# Nanobody recognition of a pyridoxamine 5'-phosphate oxidase family protein

Target, from Acidimicrobiia: MSKAVDLDQLATVIGEFPFAFLVSVAEDASPHVLSVLPRFESGTLVVDGVGRHTQANVGASGRATLVWPPTDPADFSLIVDGAATCVGSTLRIEPTSGIYHRPAVDADGTRTGSDCAPISSPTP

Starting nanobody: EVQLLESGGGLVQAGDSLRLSCAASGRTFSIKSMGWFRQAPGKEREFVAAILWSGGSTYYADSVKGRFTISRDNAKNTVYLQMNSLKPEDTAIYYCAASPSSLLKLLSNEDLYDYWGQGTQVTVSS

Predicted starting complex, target first:
């Protein structure tokens, strides 16, 4: 079964979340994380105004991840990985994989693991 | 554990109306939303409608918008699907499902539903 990210669904579902975390990784494996307001444009996720650390990390790795956390911590997060490029301070991410994720809990609300649901993605 | 039981399916003619019911029992306090899916012979199961348990916000597939109405009765732990202006293309097994998620627009994704009923057949003849 395909796990492609459905671009129509992605554009709609990101509106359910107030913001995302943007993750990029330096060559020394150090993560850089910041809060962002991504927008969807013609099949691409766009983040304006990224700083020099993100620009350097993306320039070296060609990758970035967006994590949209839910308002209710027991609900699903949306996690999208993609090929990334920066032109100046504008970051563009072409989604390559995506997942809905939530903590699994028992009847008392104690965490017991995690639940994952695939997001349909285009191609290969 | 949650159990879901659909009822109200049957054979009707094009243009008729039919109301499906889905009763939830068991540990229902964890349910935040409920939905309906359908599967026609030889086709993949598809989303029909979803409703949030709190507030009652609804979301519909384009193919049923304006003809179908999802509703709920929280006191009875029951969700309904009112199907008007039925077409032969609506012929399918209809499944009720329940989710702990309140992210309405995500509820078209069947993978977000933890509990499923066994289905009820709806057949619409021309």
């Amino acid at each position: 079964m395909s796990k492609a990210v459905d671009l129509d669904q992605l554009a709609t579902v990101i509106g359910e979340f107030p913001f995302a975390f943007l993750v990029s990784v330096a060559e020394d494996a150090s993560p850089h994380v910041l809060s962002v307001l991504p927008r969807f444009e013609s099949g691409t996720l766009v983040v304006d105004g990224v700083g020099r650390h993100t620009q350097a990390n993306v320039g070296a790795s060609g990758r970035a991840t967006l994590v949209w956390p839910p308002t209710d911590p027991a609900d699903f997060s949306l996690i999208v990985d993609g090929a990334a490029t920066c032109v100046g301070s504008t970051l563009r991410i072409e989604p390559t994989s995506g997942i809905y994720h939530r903590p699994a809990v028992d009847a008392d609300g104690t965490r017991t693991g995690s639940d994952c649901a695939p997001i349909s993605s285009p191609t290969p | 554990e949650v159990q879901l039981l659909e009822s109200g399916g049957g054979l009707v003619q094009a243009g008729d109306s039919l109301r499906l019911s889905c009763a939830a029992s068991g540990r229902t306090f964890s349910i935040k939303s409920m939905g309906w899916f359908r599967q026609a012979p030889g086709k993949e199961r598809e989303f029909v409608a979803a409703i949030l348990w709190s507030g009652g916000s609804t979301y519909y597939a384009d193919s049923v918008k304006g003809r179908f109405t999802i509703s709920r009765d929280n006191a009875k732990n029951t969700v309904y699907l009112q199907m008007n202006s039925l077409k032969p293309e609506d012929t399918a097994i209809y499944y009720c499902a329940a989710s702990p998620s309140s992210l309405l627009k995500l509820l078209s994704n069947e993978d977000l539903y933890d509990y499923w009923g066994q289905g009820t057949q709806v057949t619409v003849s021309s």

The target site combines a helix bearing Q9, T12, V13 and E16, loop residues F17, T71, D75 and F76, and strand residues including Y100, R102, A117 and P118. The nanobody engages this mix of nonpolar and charged groups mainly through CDR3, where all mutations lie unless stated otherwise. Numbering is sequential along each chain, not by an antibody scheme.

All structures and outcomes here are predictions, unsupported by any measurement of affinity.

## 1. L103K

In the starting nanobody, L103 rests against target F17, D75 and F76. Lysine ranks better, making this design the current lead. It still touches target F17, adds contact with E16, and hydrogen-bonds to T71 and the E16 backbone. Its long stem probably preserves some packing while its amine reaches polar partners.

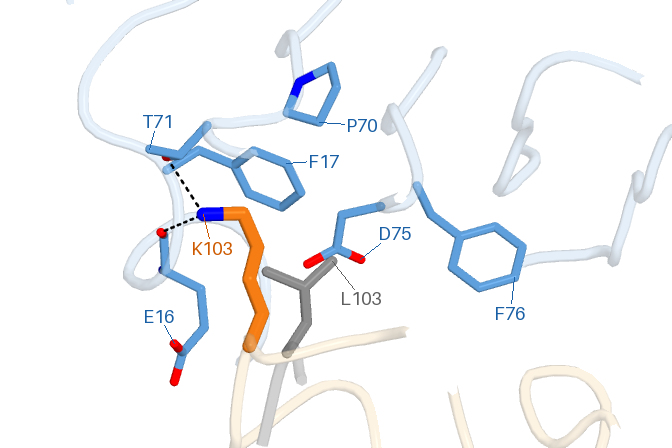
L103K among target E16, F17, T71, D75 and F76, with the old side chain gray, the new one orange and target residues blue. These views use one predicted model apiece and draw its polar contacts as dashes; the text goes by what most predictions agree on, which may be fewer bonds.

## 2. S102R

Binder S102 makes a backbone hydrogen bond to target D75. Arginine is predicted to be severely damaging and is dropped. No reliable binding pose emerges, so the cause is uncertain; there may be too little room for it, despite the nearby acid.

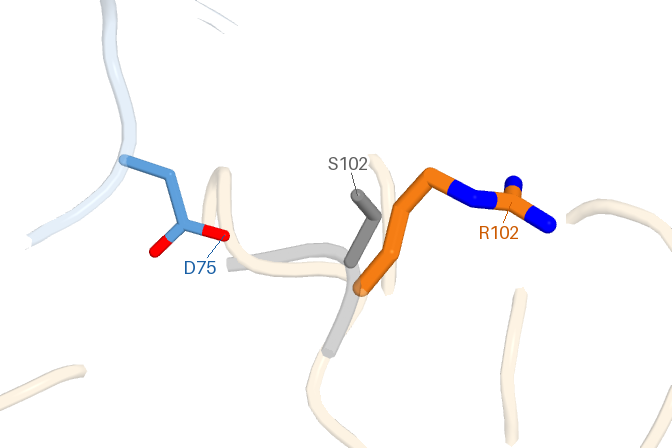
S102R beside target D75.

## 3. P100R+L106I+N109E

Binder P100 grazes target A74, F76 and R102, L106 lies against target V13, E16, F17 and Y100, and N109 hydrogen-bonds to target Q9. The combination ranks worse, and the lead stands.

The pose shifts. Binder R100 approaches the like-charged target R102, I106 trades target E16 and F17 for F76, and E109 finds no lasting partner. These changes seem to outweigh a new salt bridge from binder R27 to target D108.

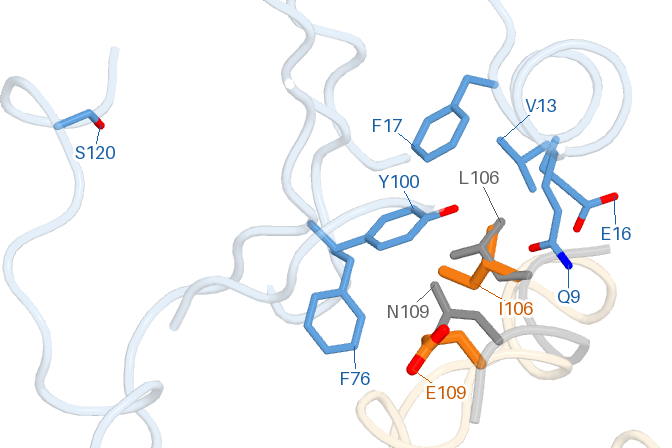
L106I+N109E with target Q9, V13, E16, F17, F76 and Y100.

## 4. S102L+L106Y+D114P

Binder S102 bonds to target D75, L106 occupies the patch around target V13, F17 and Y100, and D114 forms a salt bridge with target R102. This design is expected to reduce affinity sharply and is discarded. It cannot be placed with confidence. Crowding by larger side chains and removal of the acid are both plausible causes.

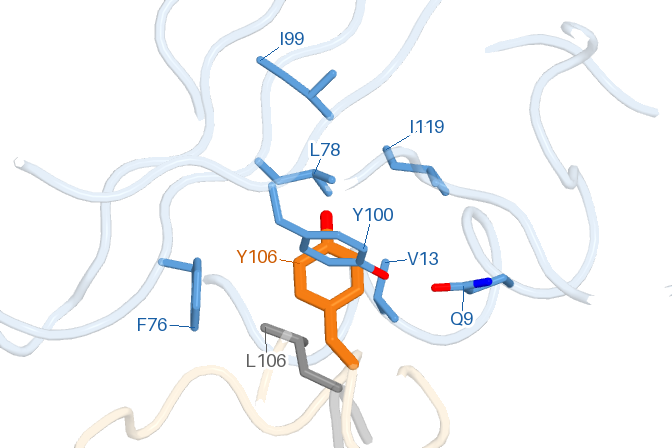
L106Y, overlaid on the lead's pose, near target V13, F76, L78 and Y100.

## 5. Y59R+S101A+K105R

Binder Y59, in CDR2, brushes target T12, S101 hydrogen-bonds to target D75, and K105 lies along target T12 and E16. The design ranks far worse and is set aside. No dependable pose is found. Losing the serine hydroxyl may matter, but its effect is not isolated.

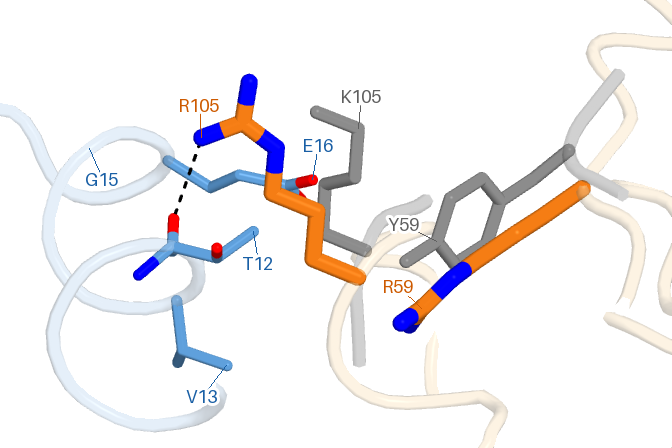
Y59R+K105R with target T12, V13, G15 and E16.

## 6. F29S+P100R+S108I

Binder F29, in CDR1, and S108 have no stable target contacts, while P100 only skims the surface. Together the mutations are expected to enhance affinity, and all three join the lead.

Binder I108 now packs against target Q9 and T12, and R100 forms a salt bridge with target D115 despite lying near target R102. Either added contact could explain the gain. Binder S29 remains unengaged.

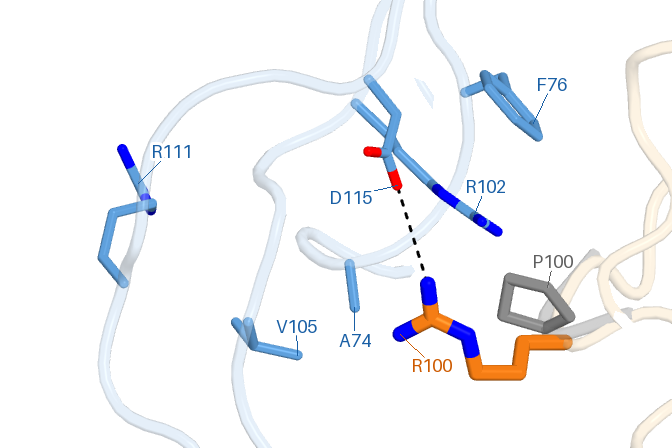
P100R among target A74, F76, R102 and D115.

## 7. R100P+K103L+I108S

Binder R100 pairs with target D115, K103 bonds to target E16 and T71, and I108 covers target Q9 and T12. Reverting all three is predicted to be highly damaging, so the lead keeps them. Those contacts disappear or fade, although binder L103 regains its original packing. Only F29S remains, which suggests that it cannot sustain the earlier gains alone.

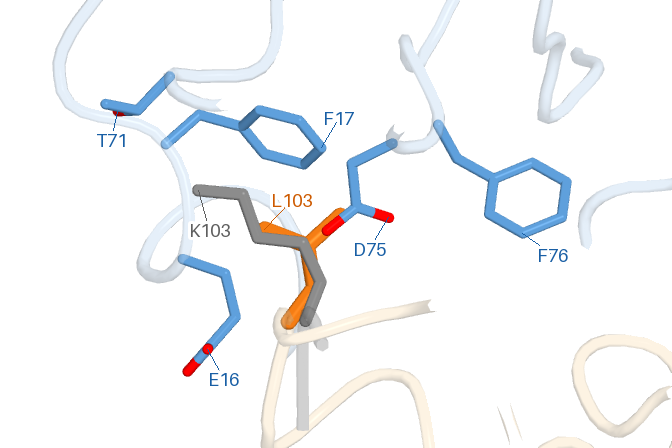
K103L with target E16, F17, T71, D75 and F76.

## 8. K105R

Binder K105 packs along target T12 and E16 and makes a backbone hydrogen bond to the latter. Arginine is predicted to be tolerated, ranking about level, and the lead retains lysine. The contacts are unchanged, suggesting that either long, basic side chain serves.

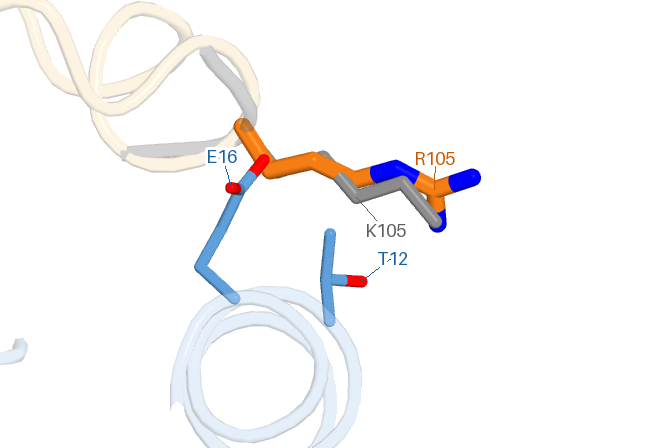
K105R beside target T12 and E16.

## 9. S33T+D111E+Y113L

Binder D111 touches target A117, whereas S33, in CDR1, and Y113 lack persistent partners on the target. The set is predicted to be advantageous and becomes the current lead.

Binder E111 still touches target A117, and the other two positions stay uninvolved. Elsewhere, binder K103 recovers packing on target E16 that was lost in design 6, while binder K32 loses its salt bridge to target D72. These contacts do not clearly explain the improvement.

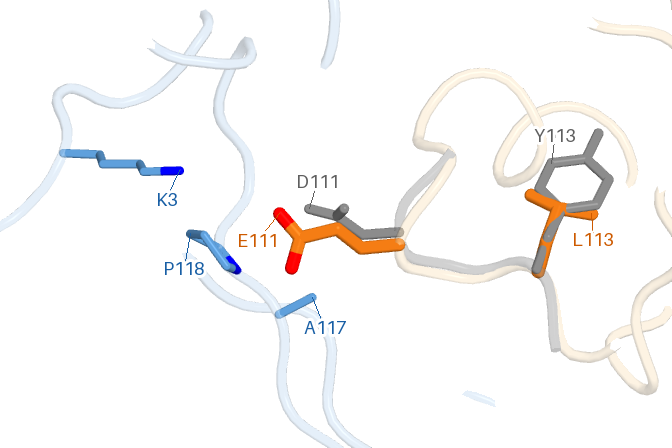
D111E+Y113L with target K3, A117 and P118.

## 10. N109T

Binder N109 packs against target Q9 and Y100 and hydrogen-bonds to Q9 and the P118 backbone. Threonine ranks worse, so asparagine stays. The new side chain bonds to target Q9 and Y100 but not P118, and binder E111 loses its packing on target A117. Asparagine's longer amide probably spans this gap better.

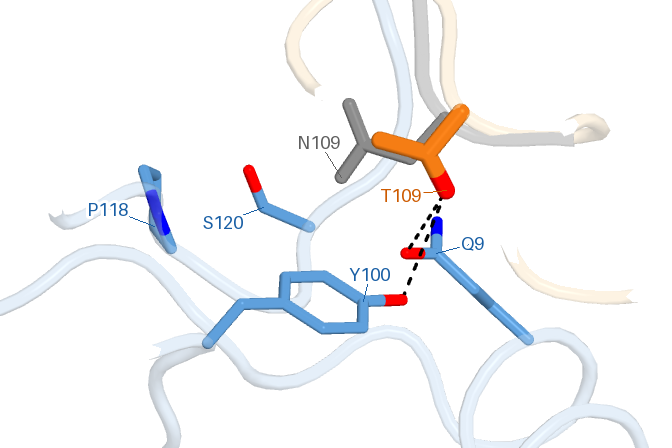
N109T among target Q9, Y100, P118 and S120.

## 11. L104N+L106M+N109Y

Binder L104 scarcely meets target E16, L106 nestles among target V13, E16, F17, F76 and Y100, and N109 links target Q9 and P118. The mutations are expected to reduce affinity greatly, and none is kept.

Binder N104 has no stable contact, M106 keeps most of leucine's partners, and Y109 lies on target Q9 and V13 without the amide's hydrogen bonds. Their loss may contribute, as may contacts lost by binder S101, K103 and I108.

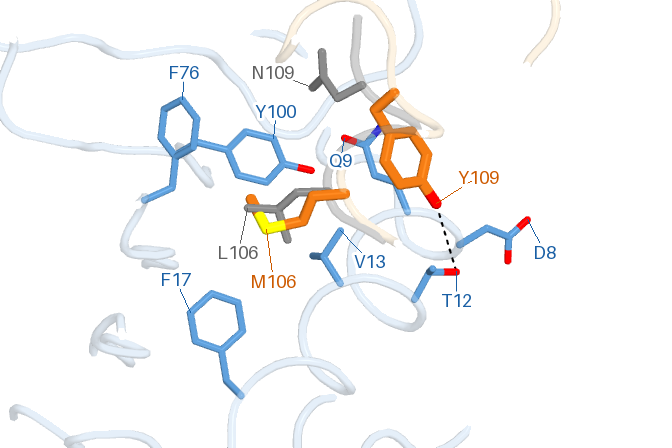
L106M+N109Y with target Q9, V13, F17, F76 and Y100.

## 12. L106R

Binder L106 sits in the largely nonpolar patch of target V13, F17, F76 and Y100. Arginine ranks far worse and is not adopted. It gains a salt bridge to target E16 and a hydrogen bond to the F76 backbone, but no longer packs on F76, and binder S101 and K103 lose contacts. A long, charged group here probably disrupts more than its polar bonds repay.

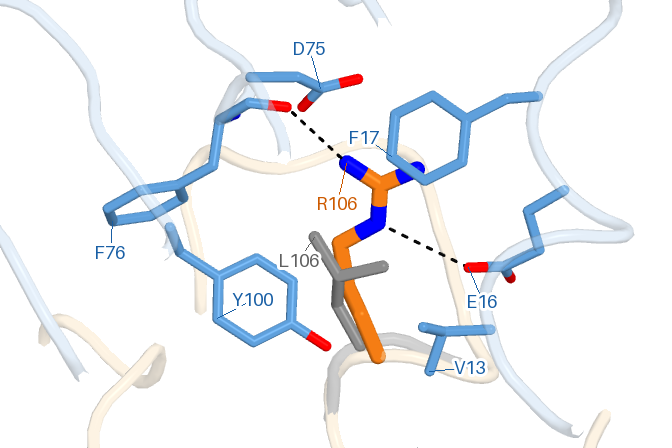
L106R among target V13, E16, F17, F76 and Y100.

## 13. L112F

Binder L112 rests on target F76 and Y100. Phenylalanine is predicted to be strongly damaging, leaving the lead unchanged. The ring keeps both partners and adds target A117, yet binder K103 and K105 each lose a hydrogen bond, and N109 its packing on target Y100. The extra bulk may push the loop out of place.

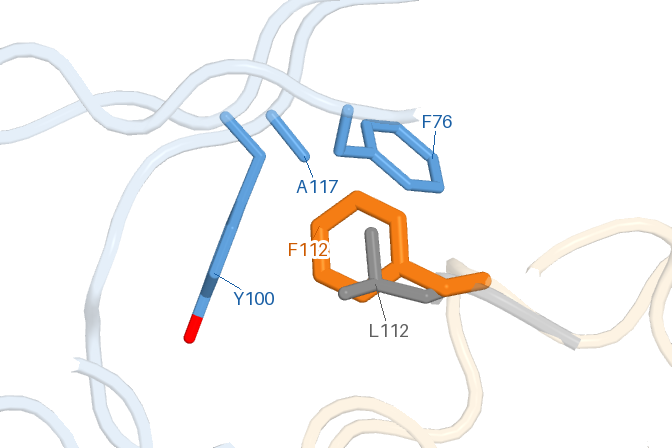
L112F with target F76, Y100 and A117.

## 14. Y59Q+E111Q+D114K

Binder Y59 lightly meets target T12, E111 contacts target A117, and D114 pairs with target R102. This design ranks far worse and goes no further. All three new residues touch the target faintly at most, and binder K103 loses its bond to target T71. Reversing the charge opposite target R102 is a likely contributor.

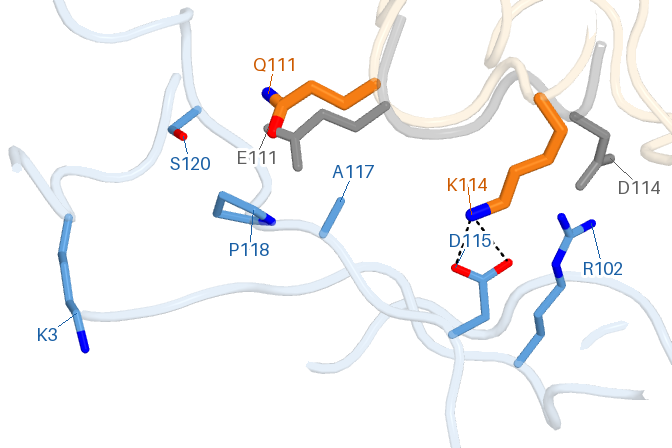
E111Q+D114K near target R102, D115, A117 and P118.

## 15. D114L

Here binder D114, the salt-bridge partner of target R102, changes alone. Leucine is expected to reduce affinity steeply, so aspartate stays. The leucine hardly reaches target R102, and binder S101 loses its packing on target F76. Together with designs 4 and 14, this points to the ion pair as an anchor.

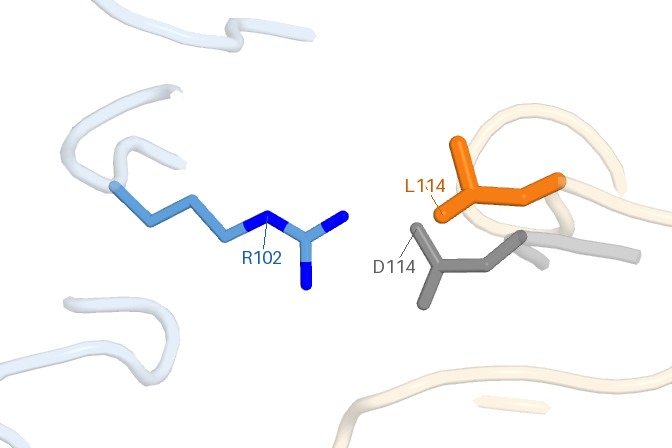
D114L beside target R102.

## 16. T33S+R100P+E111D

In the current lead, binder T33 in CDR1 has no steady partner, R100 lies near target R102 without its earlier salt bridge, and E111 touches target A117. The reversions rank worse and are not retained. Binder P100 and D111 make only glancing contacts, and S101 loses packing on target F76, although binder K32 again pairs with target D72. Looser packing may be responsible, but no single mutation can be blamed.

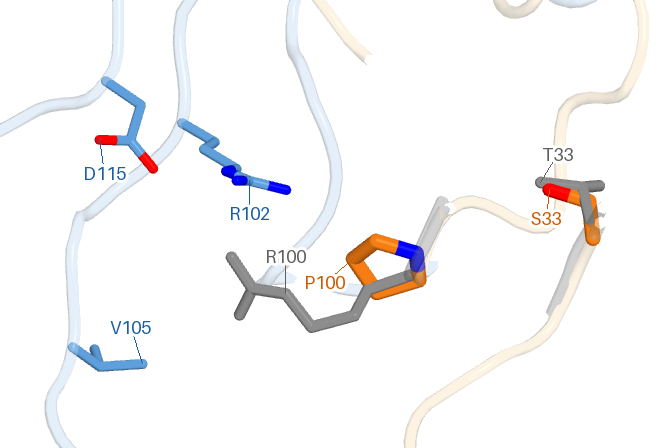
T33S+R100P with target R102, V105 and D115.

## What the predictions favor

The best design is number 9, which carries F29S+S33T+P100R+L103K+S108I+D111E+Y113L. It ranks far better than the start, and its interface is modelled with confidence.

Final nanobody: EVQLLESGGGLVQAGDSLRLSCAASGRTSSIKTMGWFRQAPGKEREFVAAILWSGGSTYYADSVKGRFTISRDNAKNTVYLQMNSLKPEDTAIYYCAASRSSKLKLLINEELLDYWGQGTQVTVSS

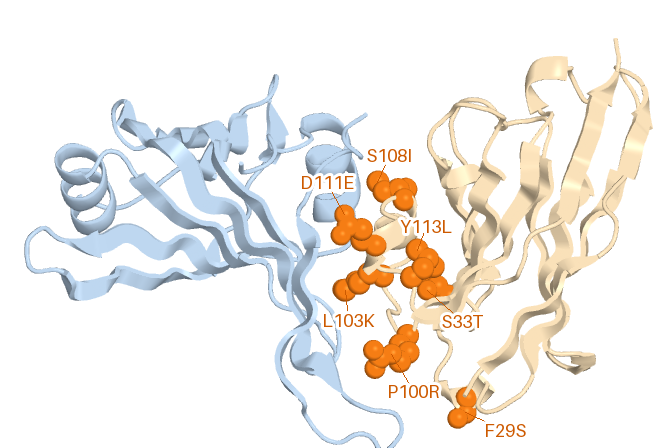
The final complex, with the target pale blue, the nanobody pale orange and side chains that differ from the start as orange spheres.

The predictions favor a CDR3 with two leucines at its center: L106 on target V13, F17, F76 and Y100, and L112 on target F76 and Y100. Around them they favor well-matched polar groups: small S101 and S102 at target D75, K103 reaching target T71 and the E16 backbone, the N109 amide between target Q9 and P118, and acidic D114 opposite target R102. Binder position 105 accepts lysine or arginine. Nonpolar I108 on the target helix, R100 and E111 belong to favorable combinations, though their separate contributions are unknown.

The changes to avoid are bulk at binder position 102, arginine at 106, threonine at 109, phenylalanine at 112 and loss of the acid at 114. On this surface, an added contact tends to be disfavored when it costs neighboring residues several of theirs.